# Fitting a Minibinder to the Edge of a β-Sheet

How does a small protein hold on to the edge of a β-sheet? Backbone hydrogen bonds can join two strands, but water offers those same groups good partners too. The side chains must therefore earn their place, burying nonpolar surface and matching nearby charges. That is the problem posed by our target, a DUF4232 domain-containing protein from *Streptomyces*.

Here is the target sequence: MAAALATAGIAWGATAATATAAPAGPRTCALDDLYVSMGHKEGAAGSLYWSVVFTNTSSTKCALRGYPGVSAVDTAHHQIGPAATHSGSPYSTVTLTPAHTATAVLRTTNGPIGGPCQRTASYLRVYPPASHTAVLVPAPWKTCSNTFRTGPVNTEGTI

And here is our 65-residue starting minibinder: QEEEKEYREAMKLILKLLRVIKKKKLKVKRIRIIGRGFMIRFEDRKEAVMLQNIKQLKEFIKEVE

Backbone model:
Amino acid sequence: MAAALATAGIAWGATAATATAAPAGPRTCALDDLYVSMGHKEGAAGSLYWSVVFTNTSSTKCALRGYPGVSAVDTAHHQIGPAATHSGSPYSTVTLTPAHTATAVLRTTNGPIGGPCQRTASYLRVYPPASHTAVLVPAPWKTCSNTFRTGPVNTEGTI
Amino acid sequence: QEEEKEYREAMKLILKLLRVIKKKKLKVKRIRIIGRGFMIRFEDRKEAVMLQNIKQLKEFIKEVE
């Protein structure tokens, strides 16, 4: 009897509804979900570490995963030196409930130990992980010794 | 008392920023107050500016005036 075509369509319809409900992981934090600021600064063993802090200021949880894009810029927004490279540390998804934070730690040398320092930036230009849009965060950052590293976003304060 | 003084100073500075925006014809889409910080979004640039405190707000006003 002639119902074979209709039955196949119904089966796919139910599957499609299931597919749209399936992945329950939290959405990626968009730039408008985030407030980005500078956090803890520390010198240790010839390195200078400075954290970038990502705060979820939205009303729902969202996630960050991986490395931010970070570069140093002046008041005219011209980039000073190369952008930060990745530390290479492994990363996992960080889920932020409202008002909670994660960090990405930046590293350079504490002065011109392994080579000269660049001029001091007025801002860090920060792209949250997976974002194509950046924010400018006031920071007197100075890359030294051709060393500008960023760690991945995490909650432990590691690089 | 310290909170009230800080709030009044922030509002005074925001009014000054609004006057500078008008005078300089800056294309500002939105200003948000986030705790003690500020976010400034522009219509003609993709990059927002994230200011942490009143000191950085003062410095930003000087930069654009």

Every structure we discuss is predicted, and every binding outcome is inferred from those predictions, with nothing measured.

In the starting model, binder Ala48 and Met50, on the third strand, form backbone hydrogen bonds with target Leu136. Binder Ile34 and Met50 rest against target Tyr35, while binder Arg30 and Arg41 form salt bridges with target Asp32. Each round makes substitutions in the best design so far, which we call the incumbent, and ranks the variant against it.

## 1. Val49→Leu and Gln52→Asp

What Val49→Leu and Gln52→Asp produce together is weaker predicted binding. In the incumbent, third-strand Val49 lies against target Leu136, while Gln52, in the following loop, contacts target Ser37 and hydrogen-bonds to the backbone of target Met38.

The variant cannot be placed reliably, so we have no new contacts to inspect. Aspartate is shorter than glutamine and lacks its amide donor, which could cost that hydrogen bond, but the larger leucine may also matter. We keep the starting design.

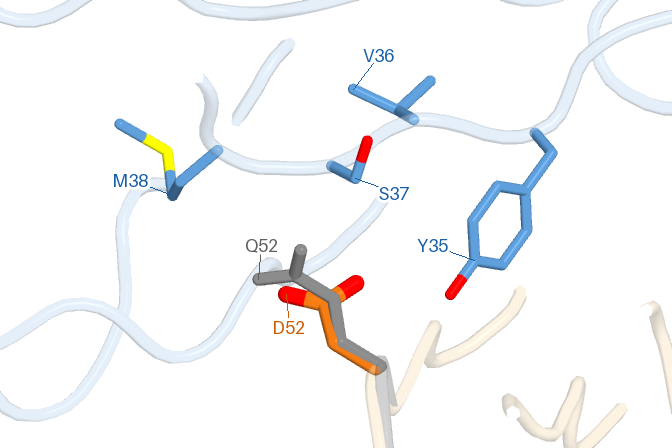
Gln52→Asp with the variant laid onto the earlier pose, showing the old side chain in gray, the new in orange, and target Tyr35, Val36, Ser37 and Met38 in blue. These views use one predicted model apiece and draw its polar contacts as dashes; the description keeps to bonds found in a majority of the models.

## 2. Met50→Ala and Gln52→Ile

With Met50→Ala and Gln52→Ile, the computed affinity seems far higher than the incumbent's. Alanine keeps the backbone bond to target Leu136 but gives up methionine's contacts with target Tyr35 and Val135. Isoleucine loses glutamine's hydrogen bond and only grazes target Tyr35.

The gains appear elsewhere. Binder Arg32 now hydrogen-bonds to target Thr57 and the backbone of target Leu34, and binder Met39 meets target Leu31. Perhaps less bulk at position 50 lets the sheet settle more favorably, though this round cannot separate the substitutions. Both go forward.

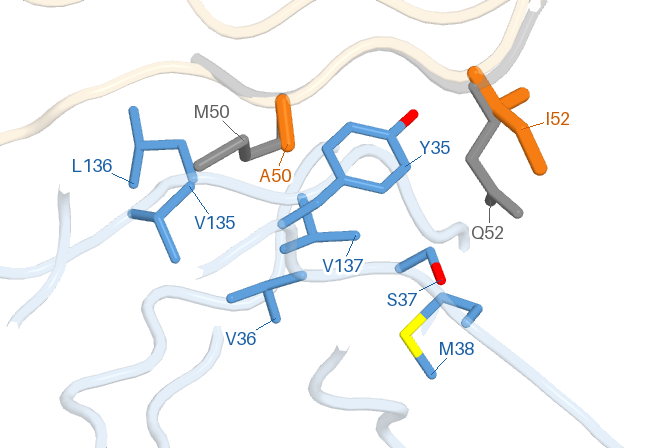
Met50→Ala and Gln52→Ile beside target residues Tyr35 through Met38 and Val135 through Val137.

## 3. Ala50→Leu

The Ala50→Leu variant's engagement with the target is predicted to fade sharply. Alanine sits where the third strand pairs with target Leu136, and with leucine there, the model finds no dependable arrangement of the complex.

Extra hydrophobic surface helps only if it fits. A plausible reading is that this space is tight, and that branched leucine adapts less readily than the flexible methionine we started with. Alanine stays.

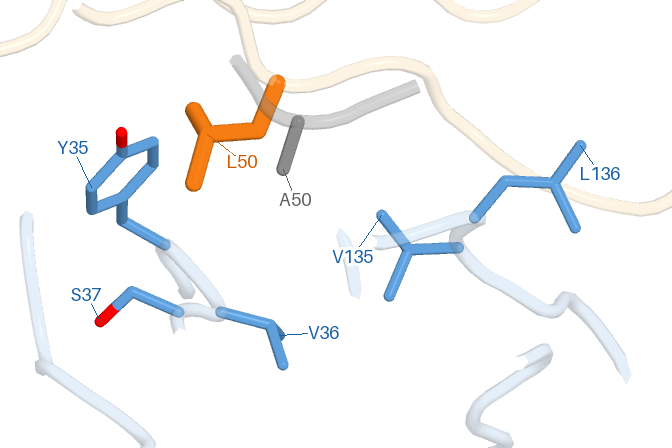
Ala50→Leu, with the variant laid onto the earlier pose, near target Tyr35, Val36, Ser37, Val135 and Leu136.

## 4. Tyr7→Arg and Leu26→Ile

Relative to the incumbent, Tyr7→Arg and Leu26→Ile make the modelled interaction stronger. Position 7 lies in the binder's first helix and position 26 in a loop, and neither has a persistent target contact before or after.

The contacts do not explain this result. An effect on the binder's own fold or charge is conceivable, but we cannot assign it to either substitution. We carry both forward.

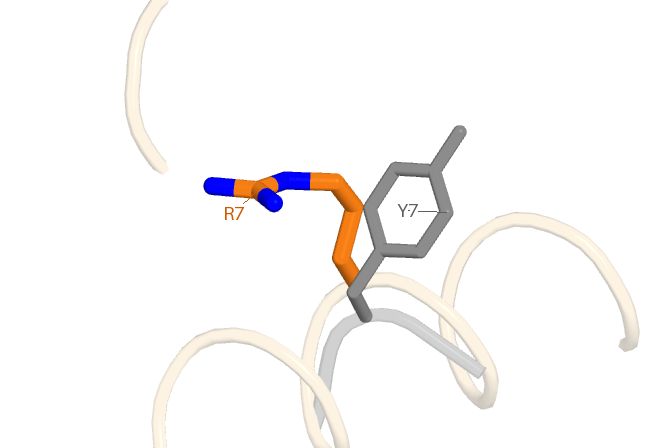
Tyr7→Arg, with no target residue close enough to be drawn.

## 5. Ala50→Ser

On this prediction, Ala50→Ser would leave binding about the same. Serine preserves the strand's backbone bond to target Leu136 and adds a hydrogen bond to the backbone of target Val36.

Why no reward? A hydroxyl must shed water to enter an interface, and the new bond may simply repay that cost. Alongside the leucine result, this suggests that small size matters most here. The incumbent keeps alanine.

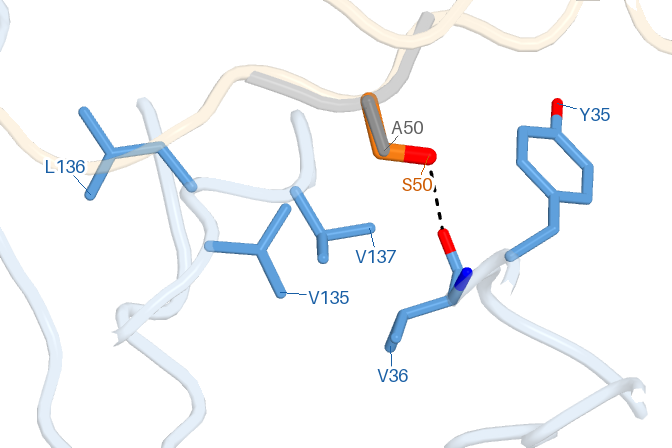
Ala50→Ser among target Tyr35, Val36, Val135, Leu136 and Val137.

## 6. Ile34→Ser

What Ile34→Ser produces is much weaker predicted binding. From the binder's first strand, isoleucine nestles against target Tyr35 and Thr57, whereas serine manages only a glancing contact with the threonine.

Binder Arg36 picks up contacts with target Tyr35 and Thr55, and binder Arg41 presses against target Asp32, but binder Leu51 loses target Pro138. Apparently these rearrangements cannot replace a substantial nonpolar side chain beside the aromatic ring. We retain isoleucine.

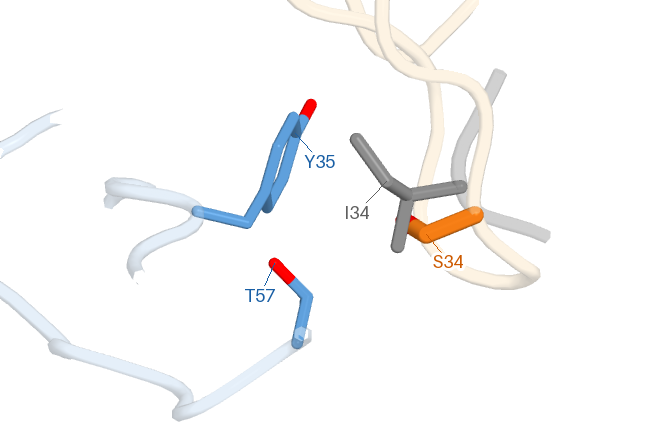
Ile34→Ser next to target Tyr35 and Thr57.

## 7. Arg41→Pro and Lys46→Gly

With Arg41→Pro and Lys46→Gly, the computed affinity appears lower than the incumbent's. Proline removes the second strand's salt bridge to target Asp32. Loop position 46 skims target Thr133 and Ala134 with either residue.

Binder Arg45 gains a hydrogen bond to target His77, but packing is lost between binder Met39 and target Tyr35, and between binder Glu47 and target Arg125 and Leu136. Proline lacks a backbone amide hydrogen and may disturb the strand, while glycine may loosen the loop. Neither is kept.

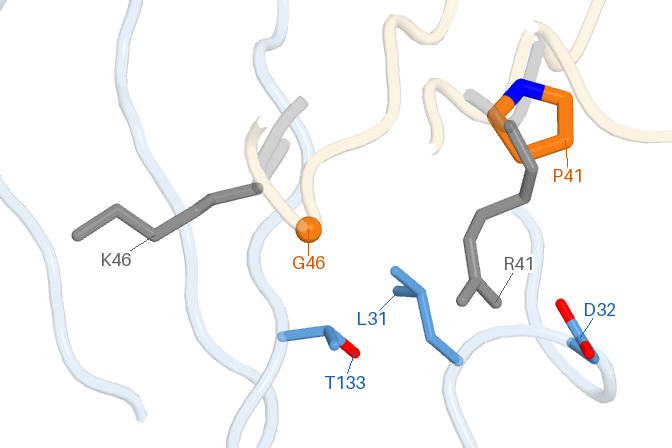
Arg41→Pro and Lys46→Gly with target Leu31, Asp32 and Thr133.

## 8. Ile34→Val and Gly37→Ser

With Ile34→Val and Gly37→Ser, engagement with the target is expected to fall steeply. Valine, one carbon smaller, still reaches target Tyr35 but loses Thr57. On the second strand, serine leans on that same tyrosine, which glycine only brushed.

Binder Ala50 also gains contact with the tyrosine. Meanwhile, binder Arg32 loses a hydrogen bond to the backbone of target Asp32, and binder Met39 and Leu51 lose target Leu31 and Pro138, respectively. Redistributing bulk around the ring may shift the whole sheet. The incumbent stands.

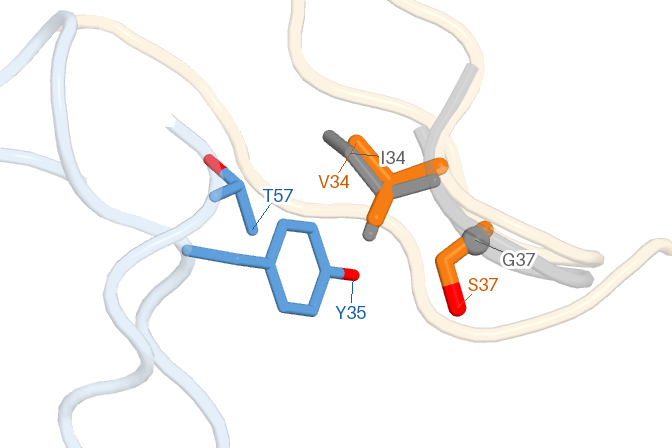
Ile34→Val and Gly37→Ser beside target Tyr35 and Thr57.

## 9. Ile34→Val and Phe60→Leu

Relative to the incumbent, Ile34→Val with Phe60→Leu makes the predicted interaction far weaker. Before the change, Ile34 contacts target Tyr35 and Thr57, and Phe60, in the second helix, just reaches target Tyr123. Afterward, the binder's placement is too uncertain to read.

Valine now features in two large losses, which makes it a suspect. Yet it has company each time, and replacing phenylalanine could disturb the binder's own packing. We adopt neither substitution.

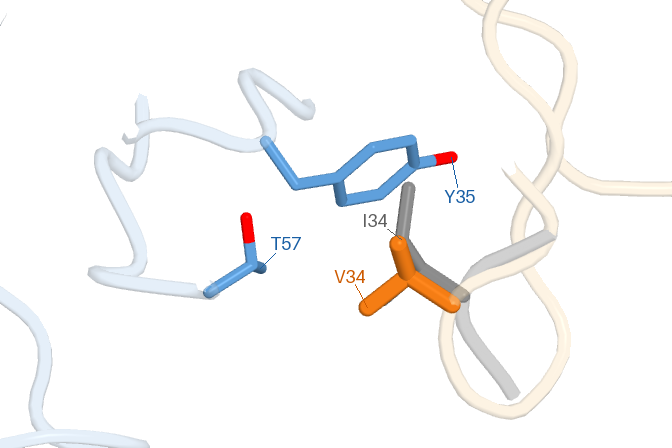
Ile34→Val with target Tyr35 and Thr57.

## 10. Ile52→Gln

On this prediction, Ile52→Gln would make binding stronger. Isoleucine makes only faint contact with target Tyr35 and Ser37. Restored to this loop, glutamine settles against that serine and recovers its hydrogen bond to the backbone of target Met38, a natural partner for an amide.

This also clarifies round 2. Since glutamine outranks isoleucine here, that earlier gain probably comes from Met50→Ala. Gln52 joins the incumbent.

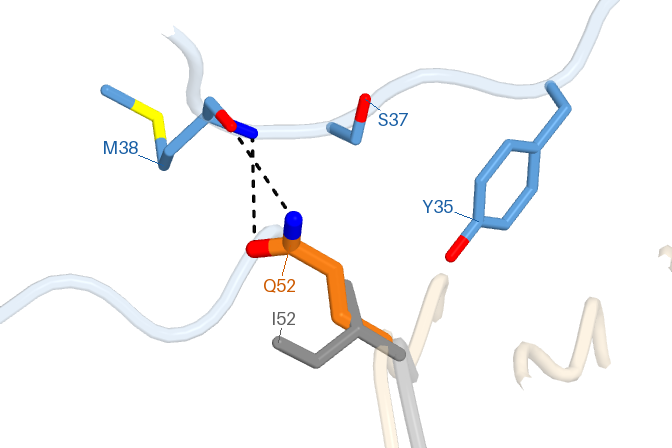
Ile52→Gln near target Tyr35, Ser37 and Met38.

## 11. Arg32→Trp and Phe38→Trp

What Arg32→Trp and Phe38→Trp produce is weaker modelled binding. First-strand Arg32 hydrogen-bonds to target Thr57 and to the backbones of target Asp32 and Leu34. Tryptophan lies against the aspartate and keeps the bond to the leucine, but loses the others. Second-strand position 38 remains at the fringe of target Tyr35.

Binder Arg30 also trades its salt bridge with target Asp32 for a bond to that residue's backbone, and binder Leu51 loses target Pro138. An indole probably cannot replace arginine's fan of donors, although either tryptophan could contribute. Both are set aside.

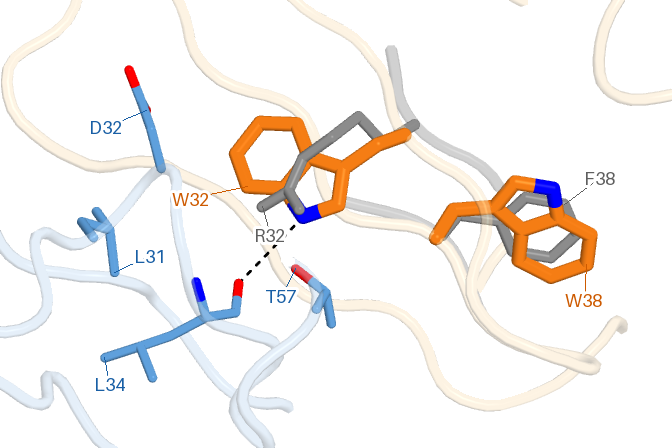
Arg32→Trp and Phe38→Trp with target Leu31, Asp32, Leu34 and Thr57.

## 12. Arg30→Lys

The Arg30→Lys variant's computed affinity seems about the same as the incumbent's. On the first strand, arginine forms a salt bridge with target Asp32, while lysine hardly reaches it.

So this bridge appears dispensable, perhaps because water competes for it or because binder Arg41 already serves the same carboxylate. With nothing gained, Arg30 stays.

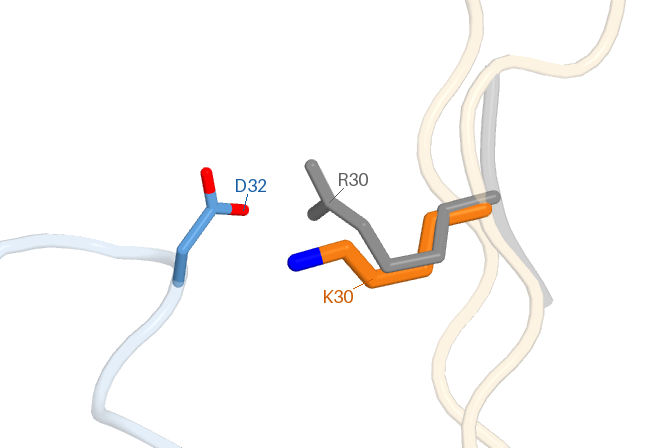
Arg30→Lys beside target Asp32.

## 13. Ala50→Glu and Gln52→Glu

With Ala50→Glu and Gln52→Glu, predicted engagement fades dramatically. In the incumbent, Ala50 touches target Tyr35 and pairs with the backbone of target Leu136, while Gln52 engages target Ser37 and Met38. Neither glutamate maintains a target contact, and the binder adopts a different pose.

Position 50 would have to bury a large, charged group, and position 52 loses its amide donor. Either change might dislodge the strand. We keep the incumbent.

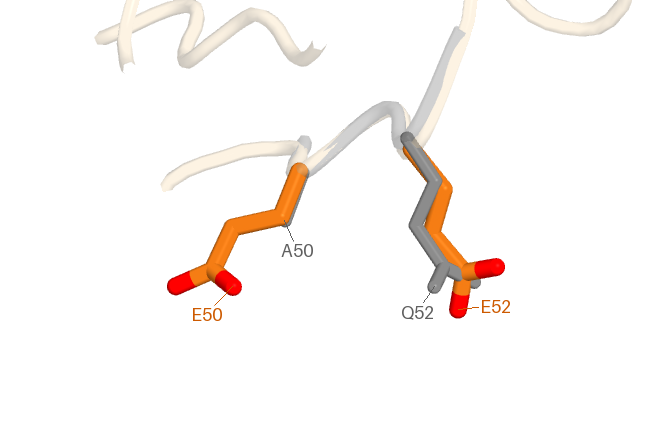
Ala50→Glu and Gln52→Glu, with the old binder laid onto the new pose and no target residue close enough to be drawn.

## 14. Arg41→Lys

Relative to the incumbent, Arg41→Lys makes the modelled interaction neither appreciably stronger nor weaker. Lysine preserves the salt bridge and lies against target Asp32, although binder Arg32 loses its bond to that residue's backbone.

Unlike proline, lysine retains both a positive charge and an ordinary strand backbone, which may be all this position requires. Arg41 remains.

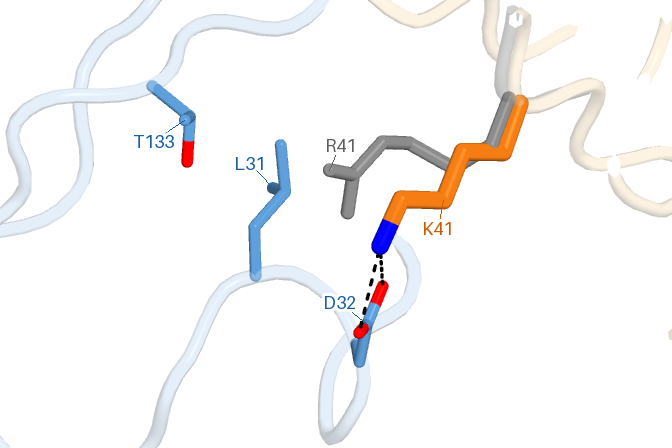
Arg41→Lys near target Leu31, Asp32 and Thr133.

## 15. Arg41→Lys and Ala48→Ser

On this prediction, Arg41→Lys with Ala48→Ser would make binding essentially no different. Lysine behaves as before, and binder Arg32 again loses the same bond.

On the third strand, serine reproduces alanine's backbone bonds to target Ala134 and Leu136, along with its contact with target Val135. A position working largely through its backbone can plausibly accept either small residue. The incumbent is unchanged.

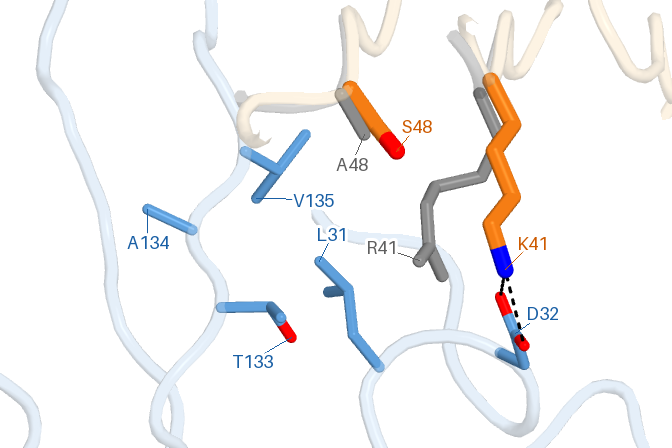
Ala48→Ser and Arg41→Lys with target Leu31, Asp32, Thr133, Ala134 and Val135.

## 16. Arg32→Ile and Gly37→Phe

What Arg32→Ile and Gly37→Phe produce is far weaker predicted binding. Isoleucine's side chain cannot make arginine's hydrogen bonds and merely grazes target Asp32. Phenylalanine rests on target Tyr35, but binder Ile34 loses that ring, and binder Met39 loses target Leu31 and Val135.

New packing from binder Arg30 and Val49, against target Asp32 and Leu136 respectively, does not compensate. Missing hydrogen bonds and crowding near the tyrosine are both credible causes. Neither substitution goes forward.

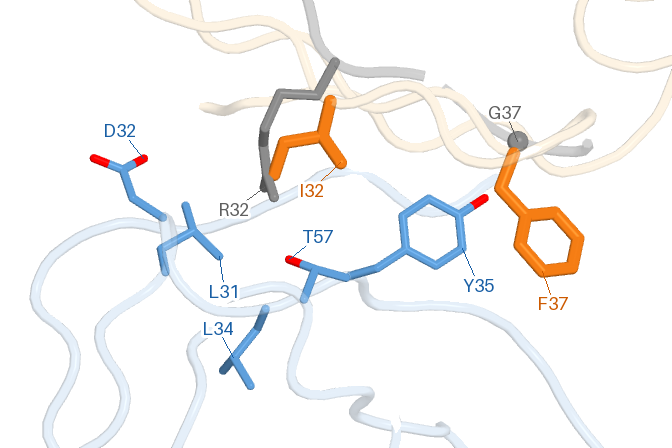
Arg32→Ile and Gly37→Phe among target Leu31, Asp32, Leu34, Tyr35 and Thr57.

## 17. Arg30→Met

The Arg30→Met variant's computed affinity appears about level with the incumbent's. The salt bridge to target Asp32 gives way to a slight touch. Binder Arg32 also loses its bond to that aspartate's backbone, and binder Met39 loses target Tyr35.

Together with the lysine result, this suggests that position 30 needs neither its bridge nor its charge. It also cautions us against blaming an outcome on any one lost contact. Arg30 stays.

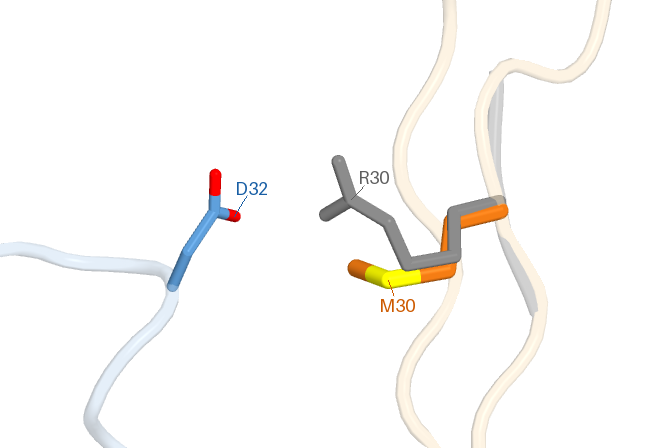
Arg30→Met next to target Asp32.

## What this target wants from a binder

The best design overall is the incumbent from round 10, which differs from the start by Tyr7→Arg, Leu26→Ile and Met50→Ala. It ranks far above the start in predicted binding, and its interface is modelled with confidence.

Here is its sequence: QEEEKERREAMKLILKLLRVIKKKKIKVKRIRIIGRGFMIRFEDRKEAVALQNIKQLKEFIKEVE

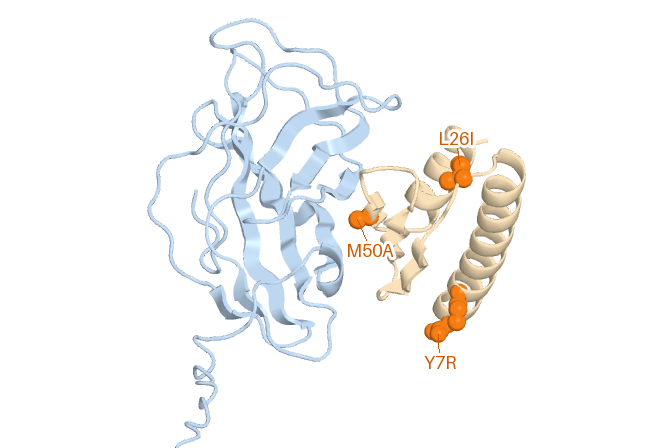
The whole final complex, with the target in pale blue, the binder in pale orange, and side chains that differ from the start as orange spheres.

The predictions favor a binder strand that pairs with the backbone of target Ala134 and Leu136, with alanine or serine at binder positions 48 and 50. Beside target Tyr35 and Thr57, they favor the nonpolar bulk of binder Ile34. At binder position 52, they prefer glutamine, whose amide reaches the backbone of target Met38.

Around target Asp32, binder position 41 accepts arginine or lysine, and position 30 is forgiving. Keeping the hydrogen-bonding Arg32 and tiny Gly37 in the binder also looks favorable, as does the Arg7 and Ile26 pair, though that evidence comes entirely from paired substitutions.

The predictions disfavor leucine at binder position 50 and serine at 34. With less certainty about the individual cause, they also discourage valine at 34, proline at 41, and acidic residues at 50 or 52. Above all, they favor a small side chain where the strands meet, with a snug hydrophobic fit against the target's tyrosine.